The target is an archease domain-containing protein from the Terrabacteria group, and the sequence used here may be a single domain of it. The binding site combines the side of a helix, an acidic loop leading into that helix, and a neighbouring stretch of strand and loop.

Target sequence: MRSFEVINHTADVGILAHGSTLPELFETMAEGLFSFIVDAGSVESRVRLERRVEADDLEELLVAWLNSLITMLSAESFVPKTFVVDEVSENRLRATVHGEPVDPVRHRFRLDVKAATYHMLEISESGGGWSARVIFDV

Starting design, an 82-residue minibinder: SAVPEAELARRMREVFGPAAESLIREGREVASSGERREYAKVMKLLRRHLAKATDPGIRRALQSFIEELEARWAEYLRRTGQ

In silico complex, binder last:
């Protein structure tokens, strides 16, 4: 089962996400992040881009993954819509990100997210599934 | 504590990205009023960043910041009877 829920907390916003597998958890967290940022219905999957991310442990990897996606929007003017994690281990991730270049006319942006943070960051595996909590700086 | 938070936070963002900036901005609060588990996580991450930092100025500033947080945490424990 994959799911996420938005947790609002003072001036920050966060996501508690679940996935049956580690790739699903990373995908689901990314889906949750972009649900804050943009109306997915306004974005088309016209282009696919590969992303490779490395980190020292799984928690740092999740934060690096999400920040790489924020950078795709903020620095590369690419709006992610669909996330496919092709490979993930404790220290490394390879993914295919589908989306398109920013279109200021068509795209309906919502919240500006500055970064994924280490604040209250948690990943756990239990009952044959995965859960994570990430708090974002807005 | 001789290290301006805003300057260190900015330098850490430039080298390690925005999550490192947030770590710096939250550190003093966590060390002064936070939970033990959160403090331990902050310190672990700061030490990892120190191990990766190559610029001597950043290394000195980050080491000084870590020492400051250790002192704040010790005072917090003493003040709260923990």
């Amino acid at each position: 089962m994959r799911s996420f829920e938005v947790i609002n907390h003072t001036a920050d916003v966060g996501i508690l996400a679940h996935g049956s597998t580690l790739p699903e958890l990373f995908e689901t967290m990314a889906e949750g992040l972009f649900s804050f940022i943009v109306d997915a219905g306004s974005v088309e999957s016209r282009v696919r881009l590969e992303r490779r991310v490395e980190a020292d442990d799984l928690e740092e990897l999740l934060v690096a993954w999400l920040n790489s996606l924020i950078t795709m929007l903020s620095a590369e003017s690419f709006v992610p819509k669909t996330f496919v994690v092709d490979e993930v281990s404790e220290n490394r991730l390879r993914a295919t990100v589908h989306g398109e270049p920013v279109d200021p006319v068509r795209h309906r942006f919502r919240l500006d997210v500055k970064a994924a943070t280490y604040h209250m960051l948690e990943i756990s595996e239990s009952g044959g599934g995965w859960s994570a909590r990430v708090i974002f700086d807005v | 504590s001789a290290v301006p938070e805003a300057e260190l936070a900015r330098r850490m963002r430039e080298v390690f990205g925005p999550a490192a900036e947030s770590l710096i901005r939250e550190g003093r609060e966590v060390a002064s009023s936070g939970e033990r588990r959160e403090y331990a996580k902050v310190m672990k991450l700061l030490r990892r960043h120190l191990a990766k930092a190559t610029d001597p100025g950043i290394r000195r500033a980050l080491q000084s910041f870590i020492e400051e947080l250790e002192a704040r945490w010790a005072e917090y424990l003493r003040r709260t009877g923990q």

All structures here are computed, and every effect on binding is inferred from the predicted complex rather than measured.

The starting binder grips the target with two helices. Its P18, in the loop before helix 2, rests on target A115, while A19, S22, L23 and E26 of helix 2 follow target residues T117 to H119. From helix 3, L45 lies against target E60 and Y118, E38 meets target M120, and K41, K44, R48 and K52 pair with the target's acidic D56, D57, E59 and E60.

Each step makes one or more swaps in the binder and is compared with the baseline, the best design up to that point.

## Step 1: A20G

With A20G, the modelled interface deteriorates sharply. Binder A20, in helix 2, only grazes target Y118, yet the glycine variant has no reliable predicted placement on the target. So faint a contact hardly explains the loss. Glycine favors helices much less than alanine does, so the swap may loosen the start of helix 2.

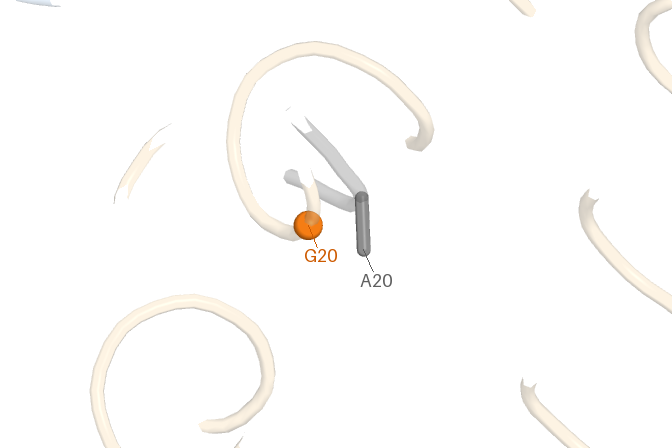
The A20G swap, with no target residue near enough to draw; close-ups show old side chains in gray, new ones in orange and target residues in blue. These views use one predicted model apiece and draw its polar contacts as dashes; the discussion ignores those that don't recur across predictions.

## Step 2: K41H

K41H sends computed binding far down. Binder K41 reaches from helix 3 to form a salt bridge with target E59 and a hydrogen bond to the backbone of target L121. With histidine, the prediction no longer settles on a bound arrangement. Histidine is shorter and mostly uncharged, so it probably cannot stand in for lysine's far-reaching amino group.

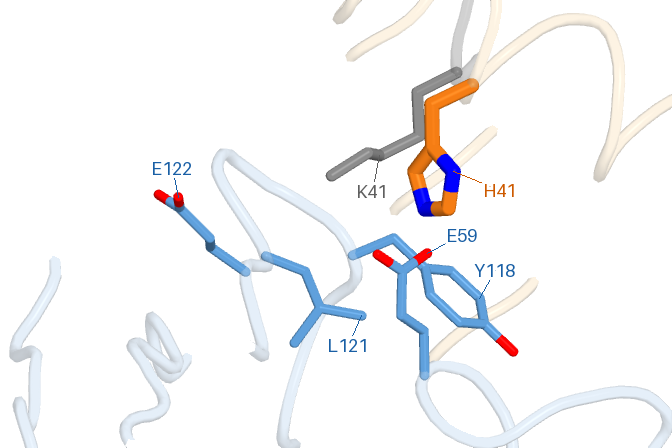
K41H beside target E59, Y118, L121 and E122.

## Step 3: L23S

The swap L23S causes a large deterioration of the modelled interface. Leucine in binder helix 2 lies against target Y118, whereas the serine variant cannot be placed with confidence. A small polar side chain likely leaves the aromatic ring without its nonpolar cover.

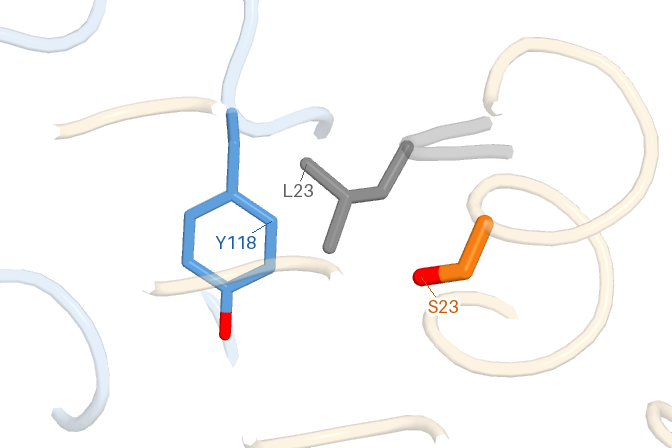
L23S with target Y118.

## Step 4: K41Y

Computed binding goes down with K41Y. Tyrosine hydrogen-bonds to target D57 and leans on E59, but lysine's salt bridge and its bond to the L121 backbone are gone. Tyrosine's greater reach may explain why it fares less badly than histidine, though neither matches lysine. The starting design remains the baseline.

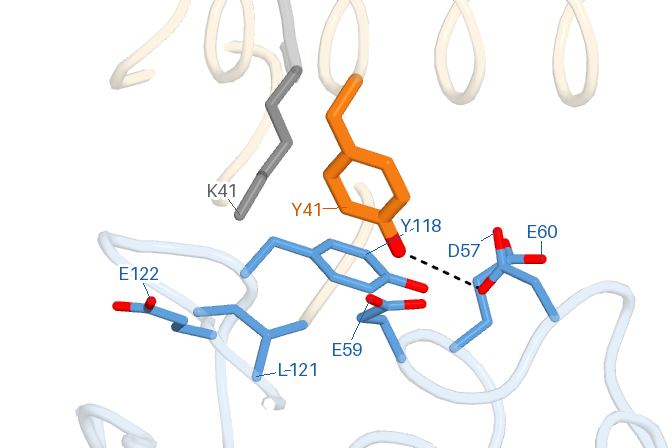
K41Y among target D57, E59, E60, Y118, L121 and E122.

## Step 5: H49K

With H49K, the modelled interface improves greatly. The histidine in binder helix 3 only brushes target E60 and Y118, while lysine forms salt bridges with D56 and E60. A long, positive side chain appears well matched to this cluster of carboxylates.

Other contacts shift too. Binder F16 now meets target Y118, P18 reaches target N67, and R25 pairs with target D137, while binder K44 loses its salt bridge to D57. Some of the gain may therefore come from the binder seating differently. H49K is carried forward in the new baseline.

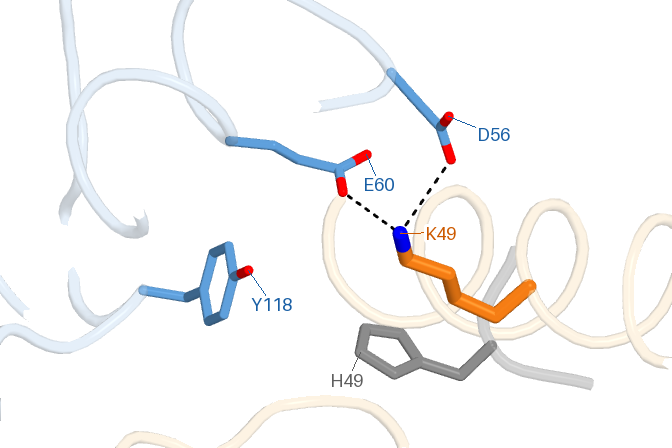
H49K with target D56, E60 and Y118.

## Step 6: F16M

F16M lowers computed binding. Phenylalanine in binder helix 1 rests against target Y118, but methionine keeps no consistent contact with the target. Both are hydrophobic, which suggests that the broad, rigid ring matters for reaching the tyrosine.

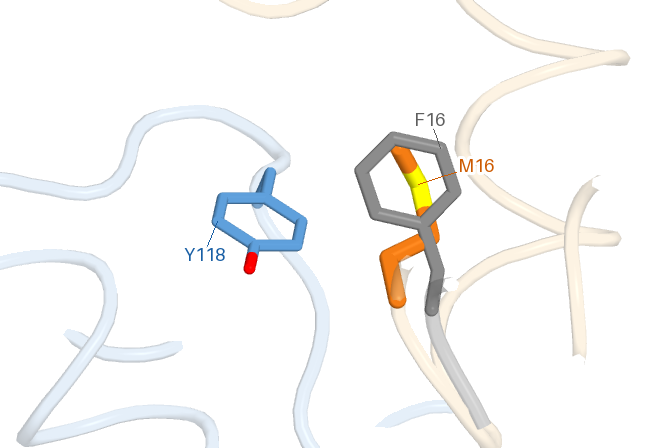
F16M with target Y118.

## Step 7: A19Y+L23I+K52H

Under A19Y+L23I+K52H, the modelled interface deteriorates severely, and the binder's position becomes uncertain. In the baseline, binder A19 and L23 touch target Y118, and K52 forms a salt bridge with target D56. Tyrosine may crowd position 19, isoleucine moves the branch point at 23, and histidine largely removes the charge at 52. Any of these could contribute, and this step cannot separate them.

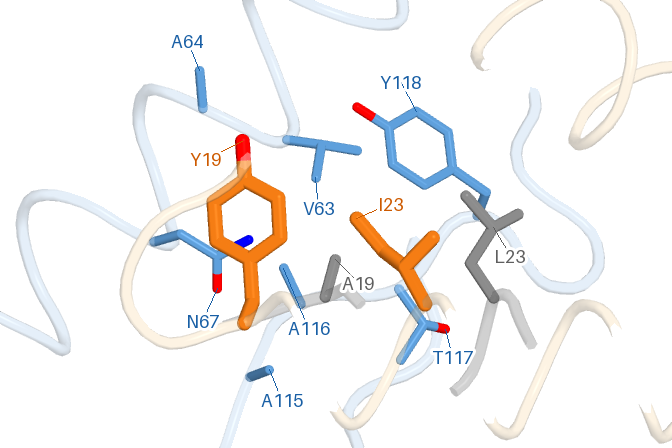
A19Y and L23I with target V63, A64, N67 and A115 to Y118.

## Step 8: K52M

Computed binding drops with K52M. Binder K52, in helix 3, both lies along target D56 and forms a salt bridge with it. Methionine keeps the close contact but lacks the charge. Because the two side chains are similar in shape, the comparison points to the charge as the useful feature.

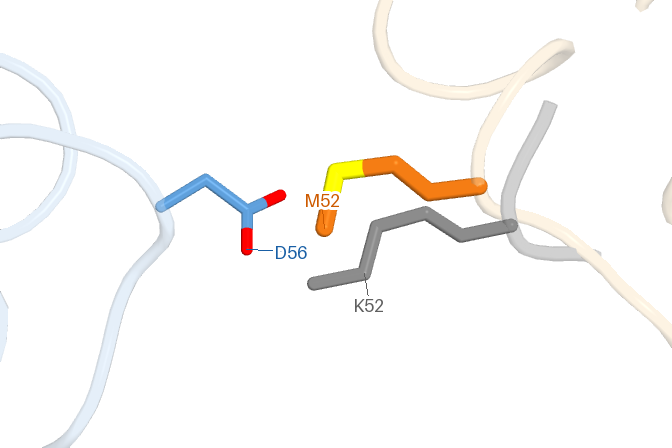
K52M with target D56.

## Step 9: L23A+R25K+K41G

The combination L23A+R25K+K41G takes computed binding a long way down, leaving no dependable model of the complex. Alanine shortens the side chain covering target Y118, lysine replaces the arginine paired with target D137, and glycine removes the group that bonds to the target L121 backbone. The result fits the earlier losses at binder positions 23 and 41, but says little about R25K itself.

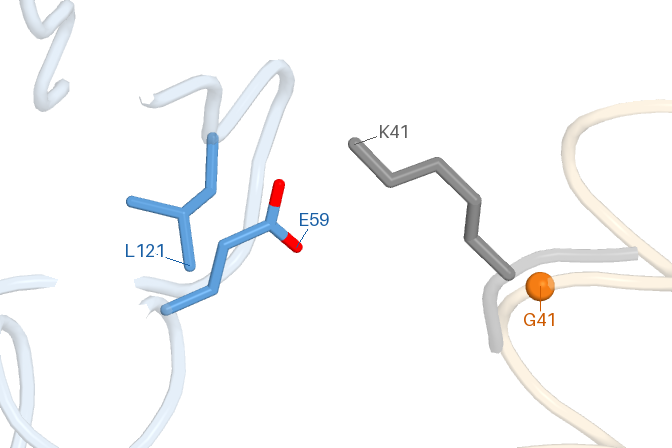
K41G with target E59 and L121.

## Step 10: L45F

L45F makes the modelled interface deteriorate. At this position in binder helix 3, leucine and phenylalanine both lie against target E60 and Y118, so the contacts do not explain the difference. The larger, stiffer ring may simply fit less comfortably between them.

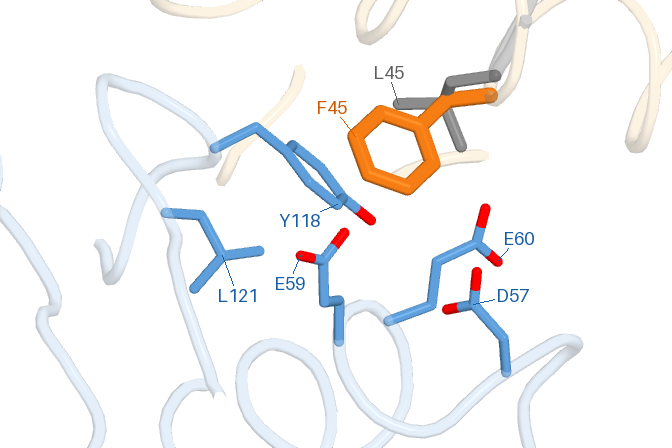
L45F among target D57, E59, E60, Y118 and L121.

## Step 11: A19I

With A19I, computed binding falls steeply. Binder A19 sits near the start of helix 2 against target Y118, and with isoleucine no convincing bound arrangement emerges. Added hydrophobic surface helps only where there is room for it, and this branched side chain probably holds the helix away from the target.

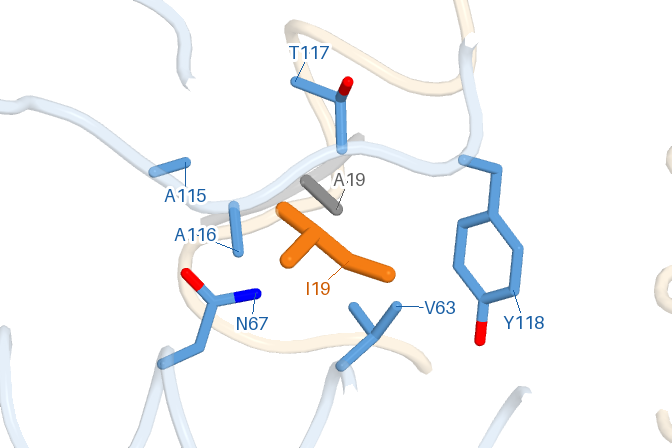
A19I with target V63, N67 and A115 to Y118.

## Step 12: P18T+R37Q+E38D

The modelled interface deteriorates greatly with P18T+R37Q+E38D. Binder P18 rests on target N67 and A115, whereas threonine makes only a hydrogen bond to N67. Position 37 has no lasting target contact before or after, and shortening binder E38 ends its faint touch on target M120. Binder R48 also stops lying against target D56. Lost nonpolar contact at position 18 is a plausible cause, but the swaps are not tested separately.

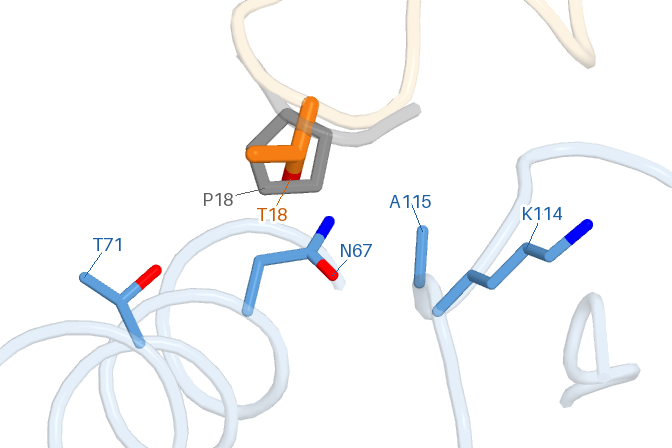
P18T with target N67, T71, K114 and A115.

## Step 13: A19P

A19P leaves computed binding essentially unchanged. Proline touches target Y118 just as alanine does. It is compact and often tolerated in the first turn of a helix, which may explain why it fits where isoleucine fares poorly. The baseline keeps alanine.

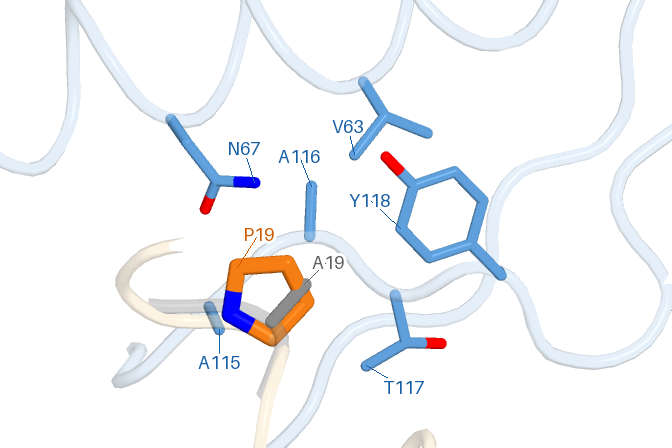
A19P with target V63, N67 and A115 to Y118.

## Step 14: K49D

After K49D, the modelled interface deteriorates drastically. Binder K49 bridges target D56 and E60, and the aspartate variant has no trustworthy placement. A negative charge facing these carboxylates is expected to repel them. Lysine, histidine and aspartate thus fare here in order of charge, from positive through mostly neutral to negative.

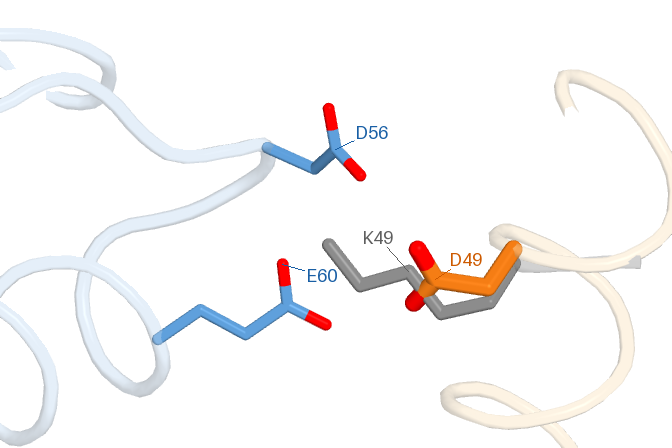
K49D with target D56 and E60.

## Step 15: A19R+L23Y+R25F

A19R+L23Y+R25F brings a large fall in computed binding, and the prediction fails to fix the binder in place. Larger side chains replace binder A19 and L23, both against target Y118, while phenylalanine cannot maintain R25's salt bridge with target D137. Crowding and lost charge pairing are both plausible, with no single swap identifiable as the cause.

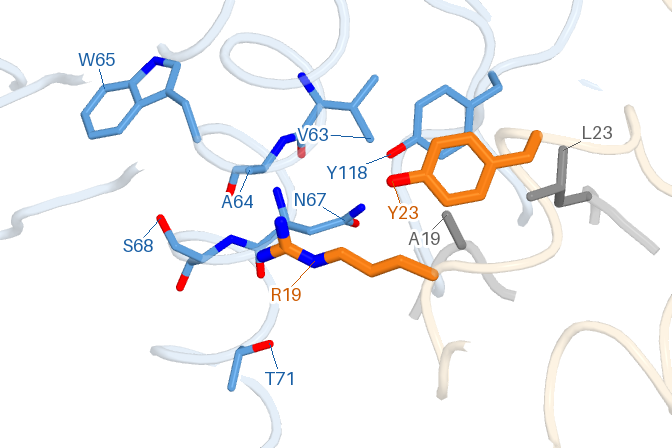
A19R and L23Y, with the variant laid onto the earlier design's pose, beside target V63, A64, W65, N67, S68, T71 and Y118.

## Step 16: P18L

Computed binding goes up with P18L. In the loop before binder helix 2, leucine retains proline's contacts with target N67 and A115 and extends to target I70. The longer nonpolar side chain seems to reach a hydrophobic spot on the target helix that proline leaves uncovered. Adjacent binder positions 18 and 19 thus appear to differ in the room they offer. The baseline now carries H49K+P18L.

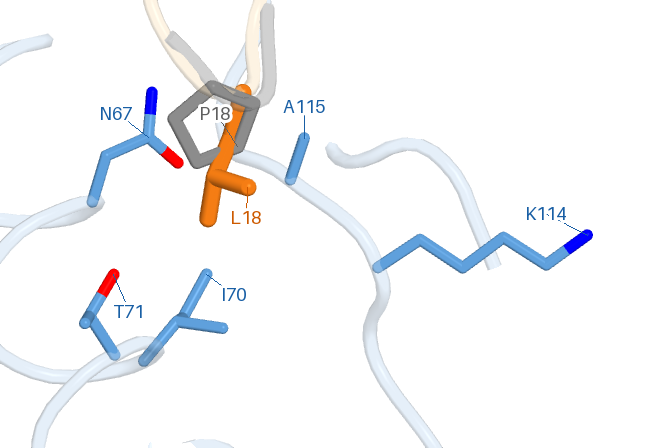
P18L with target N67, I70, T71, K114 and A115.

## Step 17: L18M+A19N+L45M

With L18M+A19N+L45M, the modelled interface deteriorates badly. Binder M18 still touches target N67 and A115 but misses I70, and M45 keeps leucine's contacts with target E60 and Y118. Binder N19 stays against Y118 and adds hydrogen bonds to target N67 and the A116 backbone.

Elsewhere, binder F16 leaves target Y118, S22 leaves T117, and R25 loses its salt bridge to D137. This pattern suggests that the binder has shifted, although the responsible swap is unclear. New hydrogen bonds need not make up for contacts lost around them.

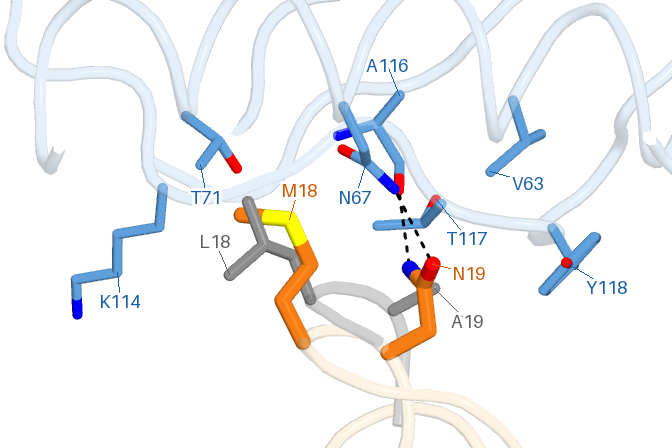
A19N and L18M with target V63, N67, T71, K114, A116, T117 and Y118.

## Step 18: E26Y+A40E+R48K

The modelled interface improves with E26Y+A40E+R48K. Binder E26, in helix 2, lies against target H119 and hydrogen-bonds to its backbone. Tyrosine keeps the contact with H119 but bonds to the M120 backbone instead, and binder E38 also gains a bond to that backbone. Position 40 stays clear of the target.

Binder K48 gives up arginine's hydrogen bond to the target D56 backbone and its packing against D57. It still touches D56 and retains the D57 salt bridge, while adding one to E60. Either the aromatic ring at 26 or the altered charge pairing at 48 could help, and the credit cannot be divided. All three swaps are kept.

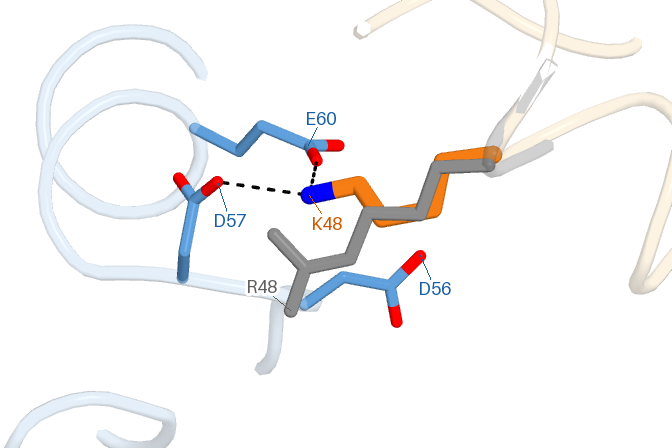
R48K with target D56, D57 and E60.

## What this target wants from a binder

The best design overall is the starting sequence with P18L+E26Y+A40E+R48K+H49K. Its computed binding is far above that of the start, and its interface is predicted with confidence.

Final design: SAVPEAELARRMREVFGLAAESLIRYGREVASSGERREYEKVMKLLRKKLAKATDPGIRRALQSFIEELEARWAEYLRRTGQ

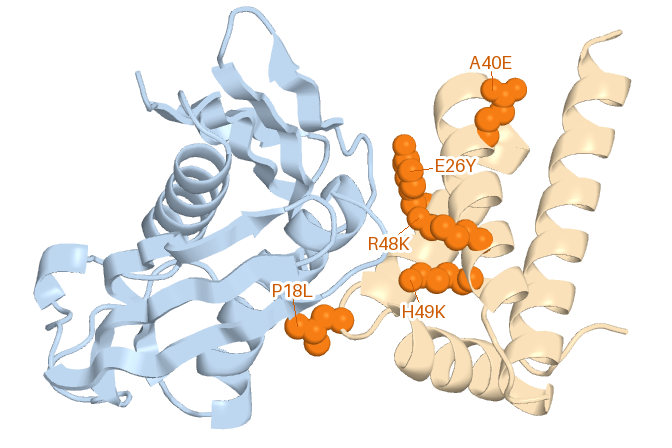
The final complex, with the target in pale blue, the binder in pale orange and side chains that differ from the start as orange spheres.

The predictions favor a close-fitting nonpolar surround for target Y118, supplied by binder F16, A19, L23 and L45. They prefer an aromatic ring at 16, a compact alanine or proline at 19, and leucine at 23 and 45. Binder position 18 has room for a larger hydrophobic side chain, with leucine reaching target N67 and I70.

Opposite target D56, D57 and E60, the predictions favor long, positive side chains on helix 3. The evidence is clearest for binder K49 and K52, with K48 completing the group. Lysine is also preferred at 41, where it bonds to the target L121 backbone. Binder S22 on target T117, R25 with D137, Y26 on H119 and M120, and E38 on M120 round out the modelled interface, though none is tested alone.

The changes to avoid, on these predictions, are bulk at binder position 19, glycine at 20, a small polar residue at 23, an aromatic replacement at 41 or 45, and above all a neutral or negative side chain in place of the lysines facing the target's acidic patch.